# Mutating an antibody Fv against a BrnT family toxin

The target is a BrnT family toxin from Pseudomonadota, possibly a single domain of the full protein. The site is a helical stretch near its C terminus, together with neighbouring strands and loops. All structures and effects here are computational predictions, assessed at the binding interface rather than measured.

Target sequence: MTFDEAITVFYDDHAILIADPDHSFYEERFLLLGRSERSNILVVVHCERDNNLRIISARKATKQETIQYGRQQ

Starting Fv: VH: QVQLQQSGAELMNPGASVKISCKSTGYSITSGAMEWVKQRPGHGLEWMGEIFAGYDLTNHNEKFKGKAIFTADASSNTAYMELSSLTSEDSAVYYCARPRRGLGAALGYWGQGTLVTVSA VL: DVLMTQTPLSLPVSLGDQASISCRSSQTNTNIFFPHSLEWYLQKPGQSPKLLIYKISNRASGVPDRVSGSGSGTDFTLKISRVEAEDLGVYYCFQFNNDPGTFGGGTKLEIK

Predicted structure:
């Protein structure tokens, strides 16, 4: 999963954002479940540092996560 | 305005197959889920499964895996459910339904229902 | 699968009465992206179900203020403060917090 694809999820107006329940030791993290420009459903772990968006990791959504995203569309 | 229009009632022999259609207007079937619900006479509602035509994904209630097949045709904006190996337990009204955005995935749109009767 | 238990199965009332319908789930929601997706539907005779309440307590468009939903955890309630003829029919709760989606068994609201 490329960083360039993962950042496009932030343009999905219908993406689902939550606070990461497994907070990192030094910073508050968020999970963004949404659709990329390539039509993949991804989970993007990110934070804000120094007023900049920082992507920590990205992965394809599981089947259950994809179902929940799709049902809210 | 979103509408879901289902195909008409079916009288079927045991062991046959039937395909029910659900035509959508005012909503693209590739934008989200189309869900299917069974209601036997005198019984409650039973969620059968769903298709996400835009993601090439189907999801079944395990009880209906092997009984029901969900498909969609984007060019006609129509979803389908095929029931196979029909028995009297398949006699029911079948609904298509769709989540309405902004309502937390609640089923805001429903078809009028299709009665399937399987002769004894 | 989550079992949704509705009580009562039949609720005979007079017009103007208050009505209360209970829905209990067999397990709590484990989905972090979609935590509160309990809904109530009304099905009038010969009609498709219609959404009344979503996300436990939010009324769908056109649903009067006398219809309300509440609850948390595994226990949920639908209340009608003053029953009118248009409220008669079968009420179903529904969850899809956990796949598969499951309906309660239904509660028939009917005239005594």
């Amino acid at each position: 999963m490329t960083f360039d694809e993962a950042i496009t999820v932030f343009y999905d107006d219908h993406a689902i954002l939550i606070a990461d329940p497994d907070h990192s030791f030094y910073e508050e993290r968020f999970l963004l479940l949404g659709r990329s420009e390539r039509s993949n459903i991804l989970v993007v772990v990110h934070c804000e540092r120094d007023n900049n968006l920082r992507i920590i990791s990205a992965r394809k959504a599981t089947k259950q996560e994809t179902i929940q995203y799709g049902r809210q569309q | 305005q979103v509408q879901l229009q289902q195909s008409g009632a079916e009288l079927m022999n045991p062991g046959a197959s039937v395909k029910i259609s659900c035509k959508s207007t005012g909503y693209s079937i590739t934008s989200g889920a189309m869900e299917w619900v069974k209601q036997r006479p005198g019984h409650g509602l039973e969620w059968m499964g769903e298709i996400f035509a835009g993601y090439d994904l189907t999801n079944h209630n395990e009880k209906f895996k092997g009984k029901a097949i969900f498909t969609a045709d984007a060019s006609s904006n129509t979803a389908y459910m095929e029931l196979s190996s029909l028995t009297s337990e398949d006699s029911a009204v079948y609904y298509c339904a769709r989540p309405r955005r902004g309502l937390g995935a609640a089923l805001g749109y429903w078809g009028q229902g299709t009665l399937v009767t399987v002769s004894a | 699968d989550v079992l949704m238990t509705q009580t009562p199965l039949s609720l005979p009332v007079s017009l103007g009465d208050q009505a209360s319908i209970s829905c209990r789930s067999s397990q709590t929601n484990t989905n972090i992206f979609f935590p509160h997706s309990l809904e109530w539907y009304l099905q009038k005779p010969g009609q498709s179900p219609k959404l009344l309440i979503y996300k436990i307590s939010n009324r769908a468009s056109g649903v009067p203020d006398r219809v309300s939903g509440s609850g948390s955890g595994t226990d949920f309630t639908l209340k009608i403060s003053r029953v009118e003829a248009e409220d008669l029919g079968v009420y179903y709760c529904f969850q899809f917090n956990n796949d598969p989606g499951t309906f309660g068994g239904g509660t028939k609201l009917e005239i005594k």

Numbering is sequential along each chain and follows no antibody scheme. The target's helix spans K63 to R71, beside a hydrophobic strand surface that includes I18, L31, L33 and V43. In the starting model, heavy E35 and E50 form salt bridges with target R71, CDR-H2 lies along the helix, and light F33 rests on the strands. Each mutant is built on the best design so far, which we call the parent sequence.

## Heavy Y55K

Heavy Y55, in CDR-H2, lies against target R35, Y69 and G70. Y55K yields a binder predicted to grip the target less firmly than the parent sequence, and the tyrosine stays. The ring's contacts are gone, and the lysine puts a positive charge near target R35. Lost packing and repulsion probably both contribute.

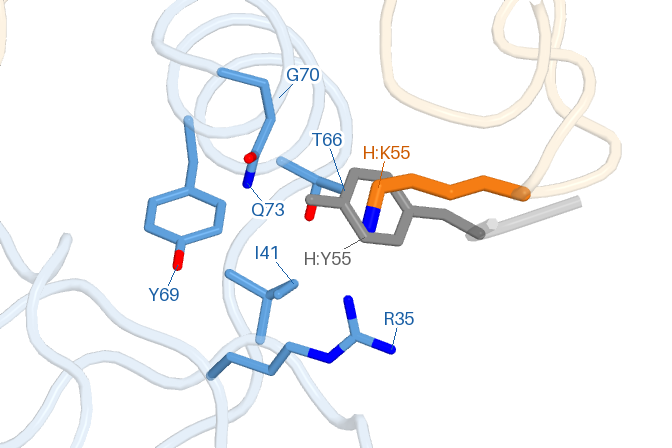
Heavy Y55K near target R35, Y69 and G70, with the old side chain in gray, the new one in orange and target residues in blue. In every panel, a dashed line is a polar contact in that particular model; the text counts only contacts that most of the models share.

## Light F34N

Light F34, in CDR-L1, touches target Q68 and Q72. The computed outcome of F34N is a gain in binding, and this mutant becomes the parent sequence. The asparagine still meets Q72, while neighbouring light F33 gains a backbone hydrogen bond to that residue. A smaller side chain may let the loop settle closer to these glutamines.

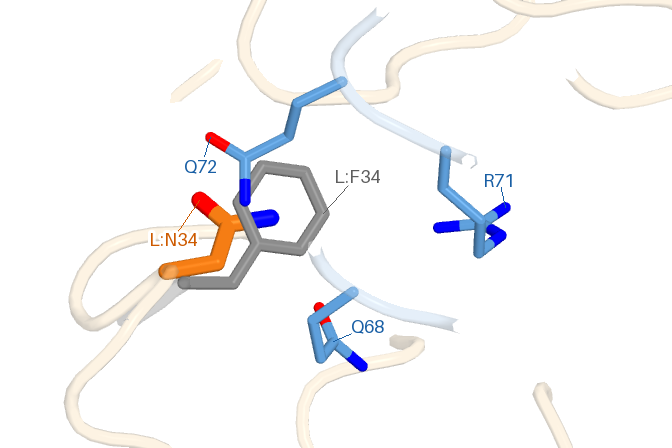
Light F34N with target Q68, R71 and Q72.

## Heavy G54R

Heavy G54, in CDR-H2, only grazes target R35. In the model, the G54R variant looks like a worse binder than the parent sequence, so we keep the glycine. The new arginine sits near R35, and heavy Y55 loses contact with target R35 and Y69. As with Y55K, a positive charge seems poorly suited to this corner, though losing glycine's backbone freedom could also matter.

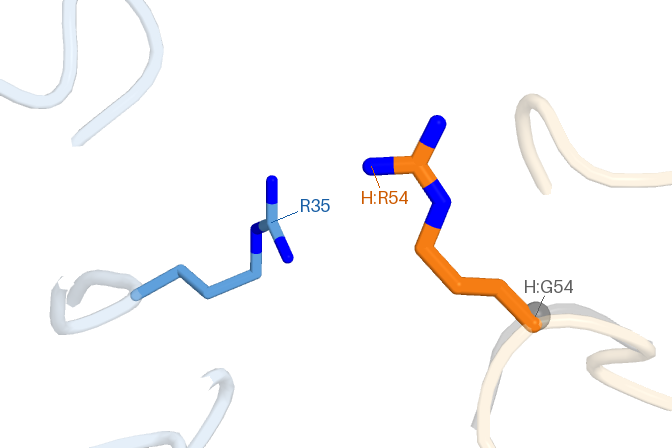
Heavy G54R beside target R35.

## Light N31L + N34S

In CDR-L1, light N31 hydrogen-bonds to target Q68, and light N34 touches target Q72. When N31L + N34S is introduced into the parent sequence, predicted binding improves, and both mutations carry forward. The leucine lies along target Q64 and Q68. Light S34 and F33 each gain a backbone hydrogen bond to Q68, while light F96 loses its own. The loop appears to fit the helix better, but we cannot divide the credit between the mutations.

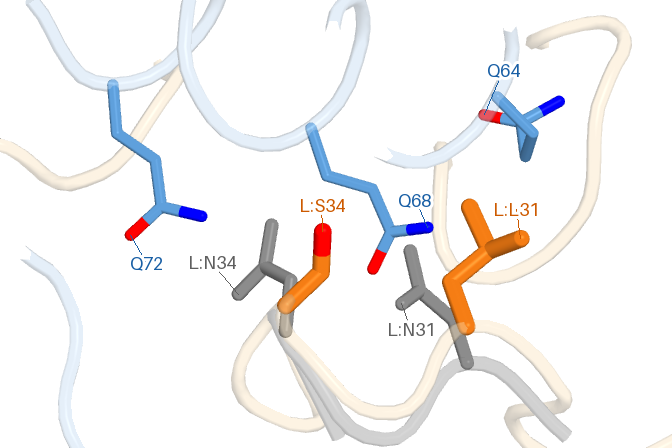
Light N31L + N34S with target Q64, Q68 and Q72.

## Heavy F52E

Heavy F52, in CDR-H2, covers target I67, G70 and R71. F52E gives a binder expected to hold the target less firmly, and it is dropped. The glutamate reaches only G70, and the salt bridge from heavy E50 to R71 disappears. An acid near an arginine might seem attractive, but this stretch of helix apparently prefers a broad nonpolar face, and another carboxylate may disturb E50.

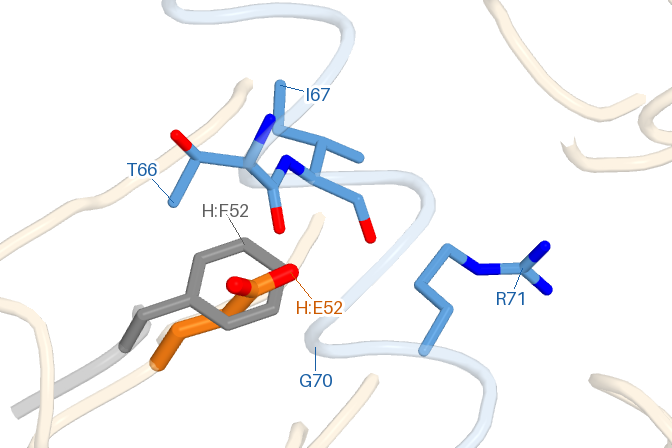
Heavy F52E with target T66, I67, G70 and R71.

## Light F94Y

Light F94, in CDR-L3, makes only glancing contact with target R71. The predicted result of F94Y is a loss of binding, so the parent sequence stands. The tyrosine has no steady target contact, and R71 trades its salt bridge with heavy E35 for one with light D99. The added hydroxyl may perturb the pocket around the arginine.

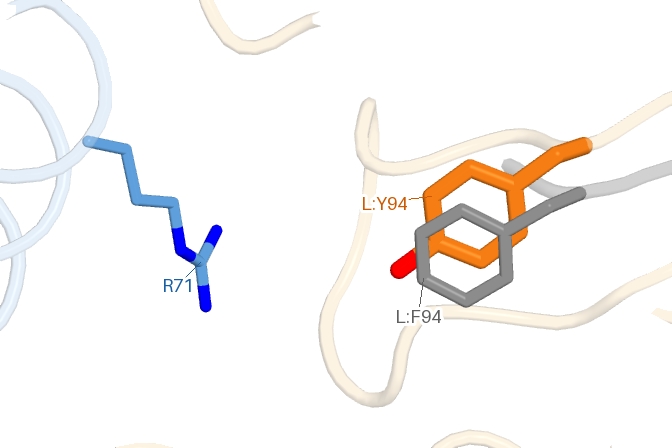
Light F94Y near target R71.

## Light S34Y

Light S34 makes a backbone hydrogen bond to target Q68. The S34Y variant looks like a weaker binder in the prediction, and the serine is retained. Tyrosine keeps that bond and adds contact with target Q72, but light D99 loses its hydrogen bond to target Q64, and R71 again switches from heavy E35 to light D99. Taken with F34N, this suggests that an aromatic ring is too bulky here, even when it finds something to touch.

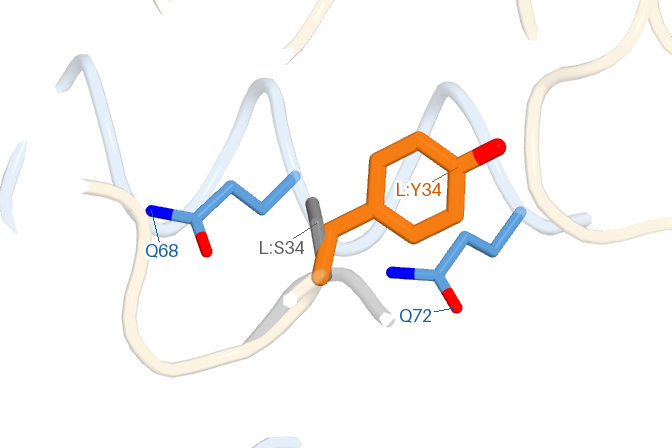
Light S34Y with target Q68 and Q72.

## Heavy G104D + light F33I

Heavy G104, in CDR-H3, brushes target R71 and Q72. Light F33 spreads across target I16, I18, L31, L33, V43, E65 and Q68, with backbone hydrogen bonds to Q68 and Q72. With both mutations in place, predicted binding declines sharply, and neither is kept.

The aspartate finds no steady partner. The isoleucine no longer reaches target L31, V43 or E65, and the backbone bonds at that position are lost. An underfilled hydrophobic patch is a plausible cause, but an unpaired charge replacing glycine could be costly too, and neither mutation is tested alone.

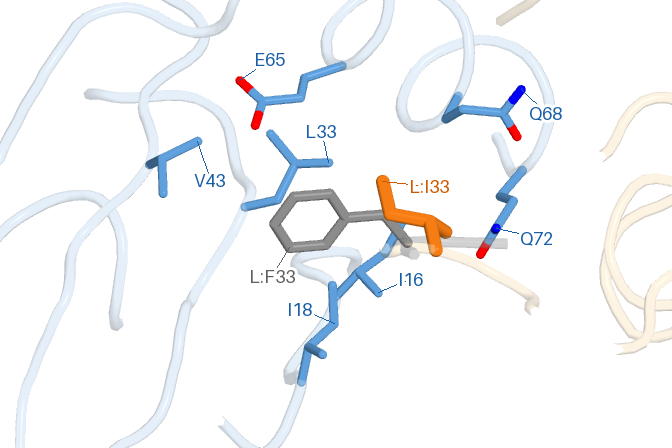
Light F33I with target I16, I18, L33, V43, E65, Q68 and Q72.

## Light F94Q

We return to light F94, at the margin of target R71. F94Q produces a binder modelled to grip less firmly than the parent sequence, and the phenylalanine stays. Glutamine makes no steady target contact, and R71 shifts from heavy E35 to light D99, while new hydrogen bonds form to the target backbone at G70 and Q73. Since tyrosine also does worse, F94 may provide nonpolar support between the chains that its target contacts do not reveal.

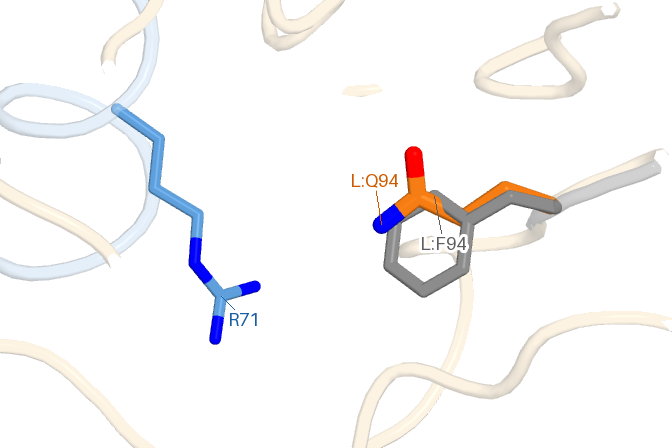
Light F94Q near target R71.

## Heavy Y55F + light I32L

Heavy Y55 now touches target R35, T66, Y69 and G70, and light I32, in CDR-L1, touches target I18. The computed outcome of this pair is no real change in binding, so the parent sequence is unchanged. Phenylalanine keeps the tyrosine's contacts and adds target I41. Leucine keeps I18 and adds target P21 and a backbone hydrogen bond to Q68. Unless the effects cancel, the ring at heavy 55 seems to matter more than its hydroxyl.

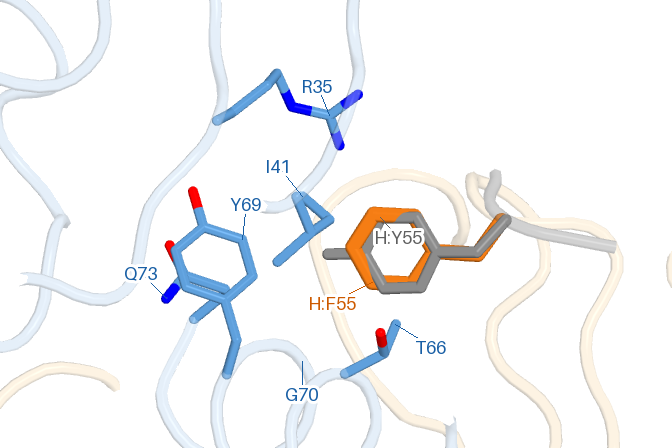
Heavy Y55F with target R35, I41, T66, Y69 and G70.

## Heavy N59S

Heavy N59, in CDR-H2, rests against target I67. The N59S variant is predicted to be a poorer binder and is set aside. Serine only skims I67 and R71, and R71 once more exchanges heavy E35 for light D99. The shorter side chain probably leaves I67 less well covered.

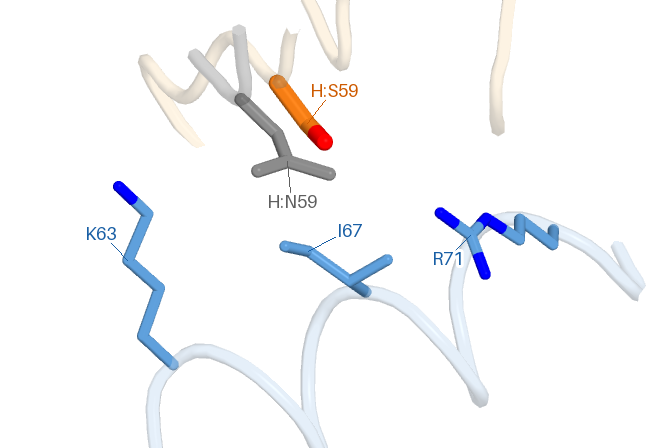
Heavy N59S with target K63, I67 and R71.

## Heavy A33N

Heavy A33, in CDR-H1, scarcely reaches target G70. When A33N is introduced, modelled binding improves, and this mutant becomes the parent sequence. The asparagine hydrogen-bonds to the backbone of target I67 and lies against G70 and R71, while its own backbone bonds to that of G70. Heavy Y55 also gains a hydrogen bond to the backbone of target S39.

A small amide is well suited to the backbone groups exposed near the end of a helix, which likely explains the gain. The salt bridge from heavy E35 to R71 is lost here too, so its loss alone is an unlikely explanation for the earlier declines.

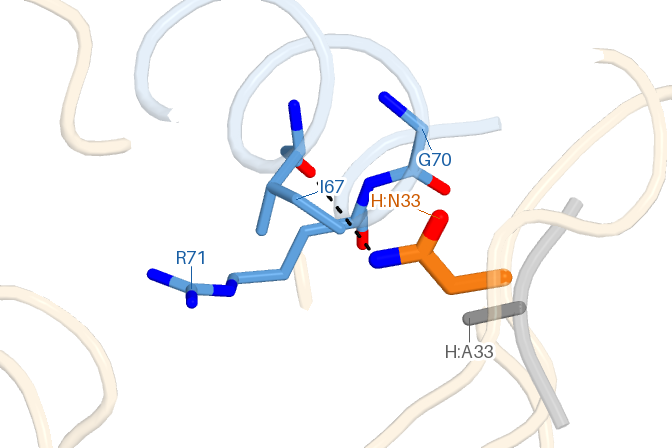
Heavy A33N with target I67, G70 and R71.

## Light P35I + F96I

Light P35, in CDR-L1, touches target Q72, and light F96, in CDR-L3, flanks target R71. P35I + F96I yields a binder predicted to grip about as firmly as the parent sequence, and it is not adopted. Light I35 has no steady target contact, but I96 still meets R71, and light D99 regains its hydrogen bond to target Q64. Small gains and losses may balance.

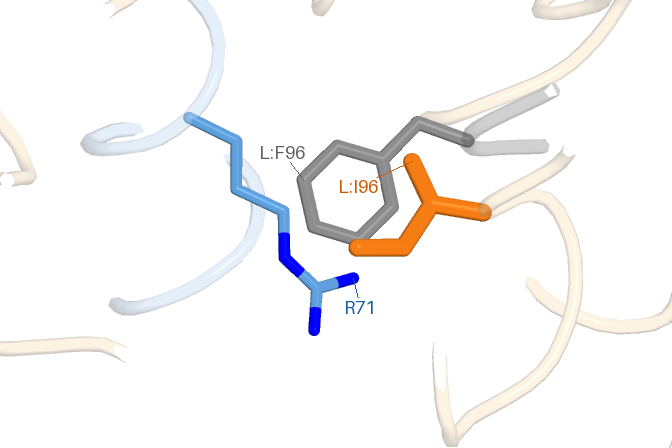
Light F96I beside target R71.

## Light F96Q

Here light F96, alongside target R71, changes by itself. The expected outcome of F96Q is no real change in binding, and we keep the phenylalanine. Glutamine maintains contact with R71 and adds a backbone hydrogen bond to it, while heavy L57 and P99 lose contact with target I67 and Q73, respectively. Aromatic character seems unnecessary at this position.

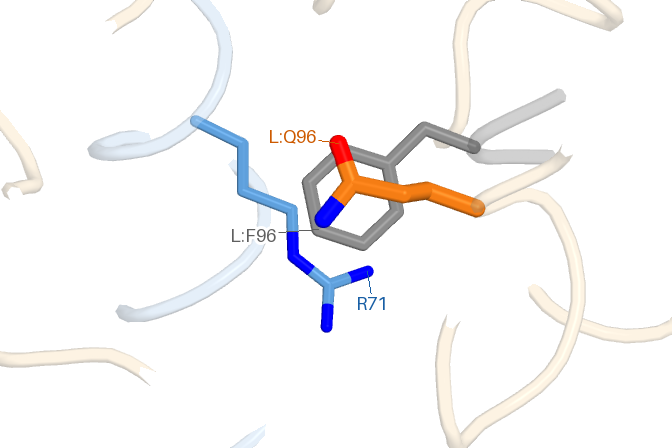
Light F96Q beside target R71.

## Heavy Y55N + R101N

Heavy Y55 now hydrogen-bonds to the backbone of target S39 and touches S39, I41 and T66. Heavy R101, in CDR-H3, lies against target H14 and Q73. The double mutant looks like a worse binder in the model and is not carried forward. N101 preserves the arginine's contacts, whereas N55 retains only T66. That points toward the missing ring, in keeping with Y55K, although R101N may contribute.

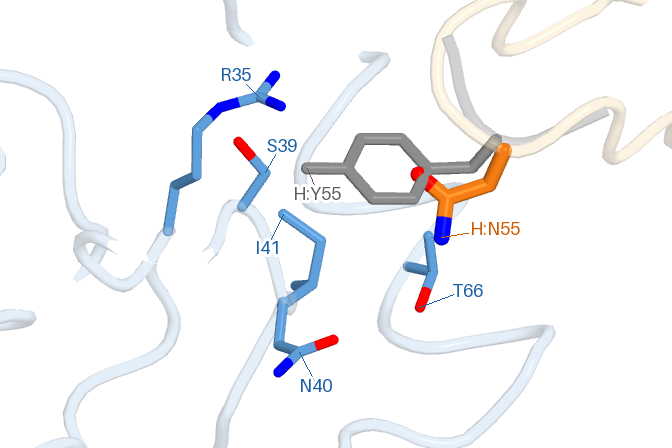
Heavy Y55N with target R35, S39, N40, I41 and T66.

## Light F96L

Light F96 again starts out against target R71. With F96L in the parent sequence, predicted binding holds steady, and the mutation is not taken up. Leucine keeps the R71 contact, and the surrounding shifts resemble those of F96Q. Side chains of quite different chemistry can apparently flank the arginine from here.

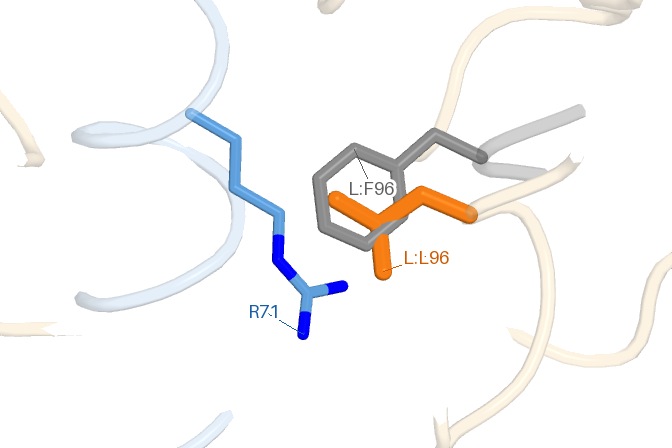
Light F96L beside target R71.

## The best design

The best design carries heavy A33N and light N31L + F34S, the serine having arrived by way of asparagine. It is predicted to bind far better than the starting Fv, and its modelled interface is confident.

Final Fv: VH: QVQLQQSGAELMNPGASVKISCKSTGYSITSGNMEWVKQRPGHGLEWMGEIFAGYDLTNHNEKFKGKAIFTADASSNTAYMELSSLTSEDSAVYYCARPRRGLGAALGYWGQGTLVTVSA VL: DVLMTQTPLSLPVSLGDQASISCRSSQTNTLIFSPHSLEWYLQKPGQSPKLLIYKISNRASGVPDRVSGSGSGTDFTLKISRVEAEDLGVYYCFQFNNDPGTFGGGTKLEIK

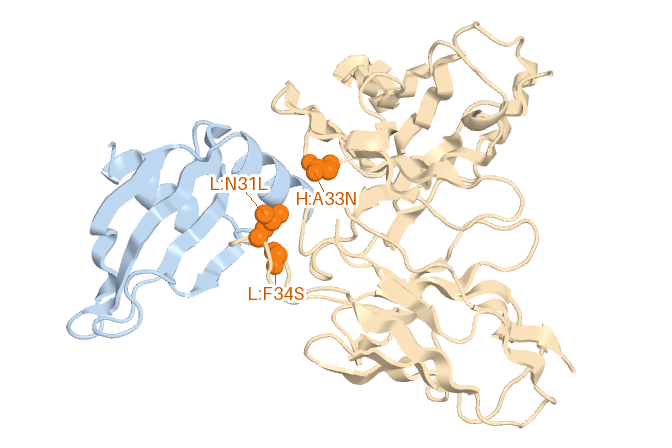
The whole final complex, with the target in pale blue, the binder in pale orange and side chains that differ from the start as orange spheres.

## What this target wants from a binder

The predictions favor a binder that surrounds the end of the target's helix and covers the adjacent strands. Target R71 is central, forming salt bridges with heavy E50 and light D99 in the final model. An asparagine at heavy 33 engages the helix backbone, with aromatic rings favored at heavy 52 and 55 and asparagine preferred over serine at heavy 59.

On the light chain, the models favor phenylalanine at 33 over the hydrophobic strands, though the evidence comes from a double mutant. They also favor a small polar residue at 34, paired in the best design with leucine at 31, so that the loop backbone can bond to target Q68 and Q72. Light 96 tolerates aliphatic or amide side chains, whereas light 94 does best as phenylalanine despite its slight target contact.

The predictions argue against positive charge near target R35, an acid at heavy 52, an aromatic ring at light 34 and more polar replacements at light 94.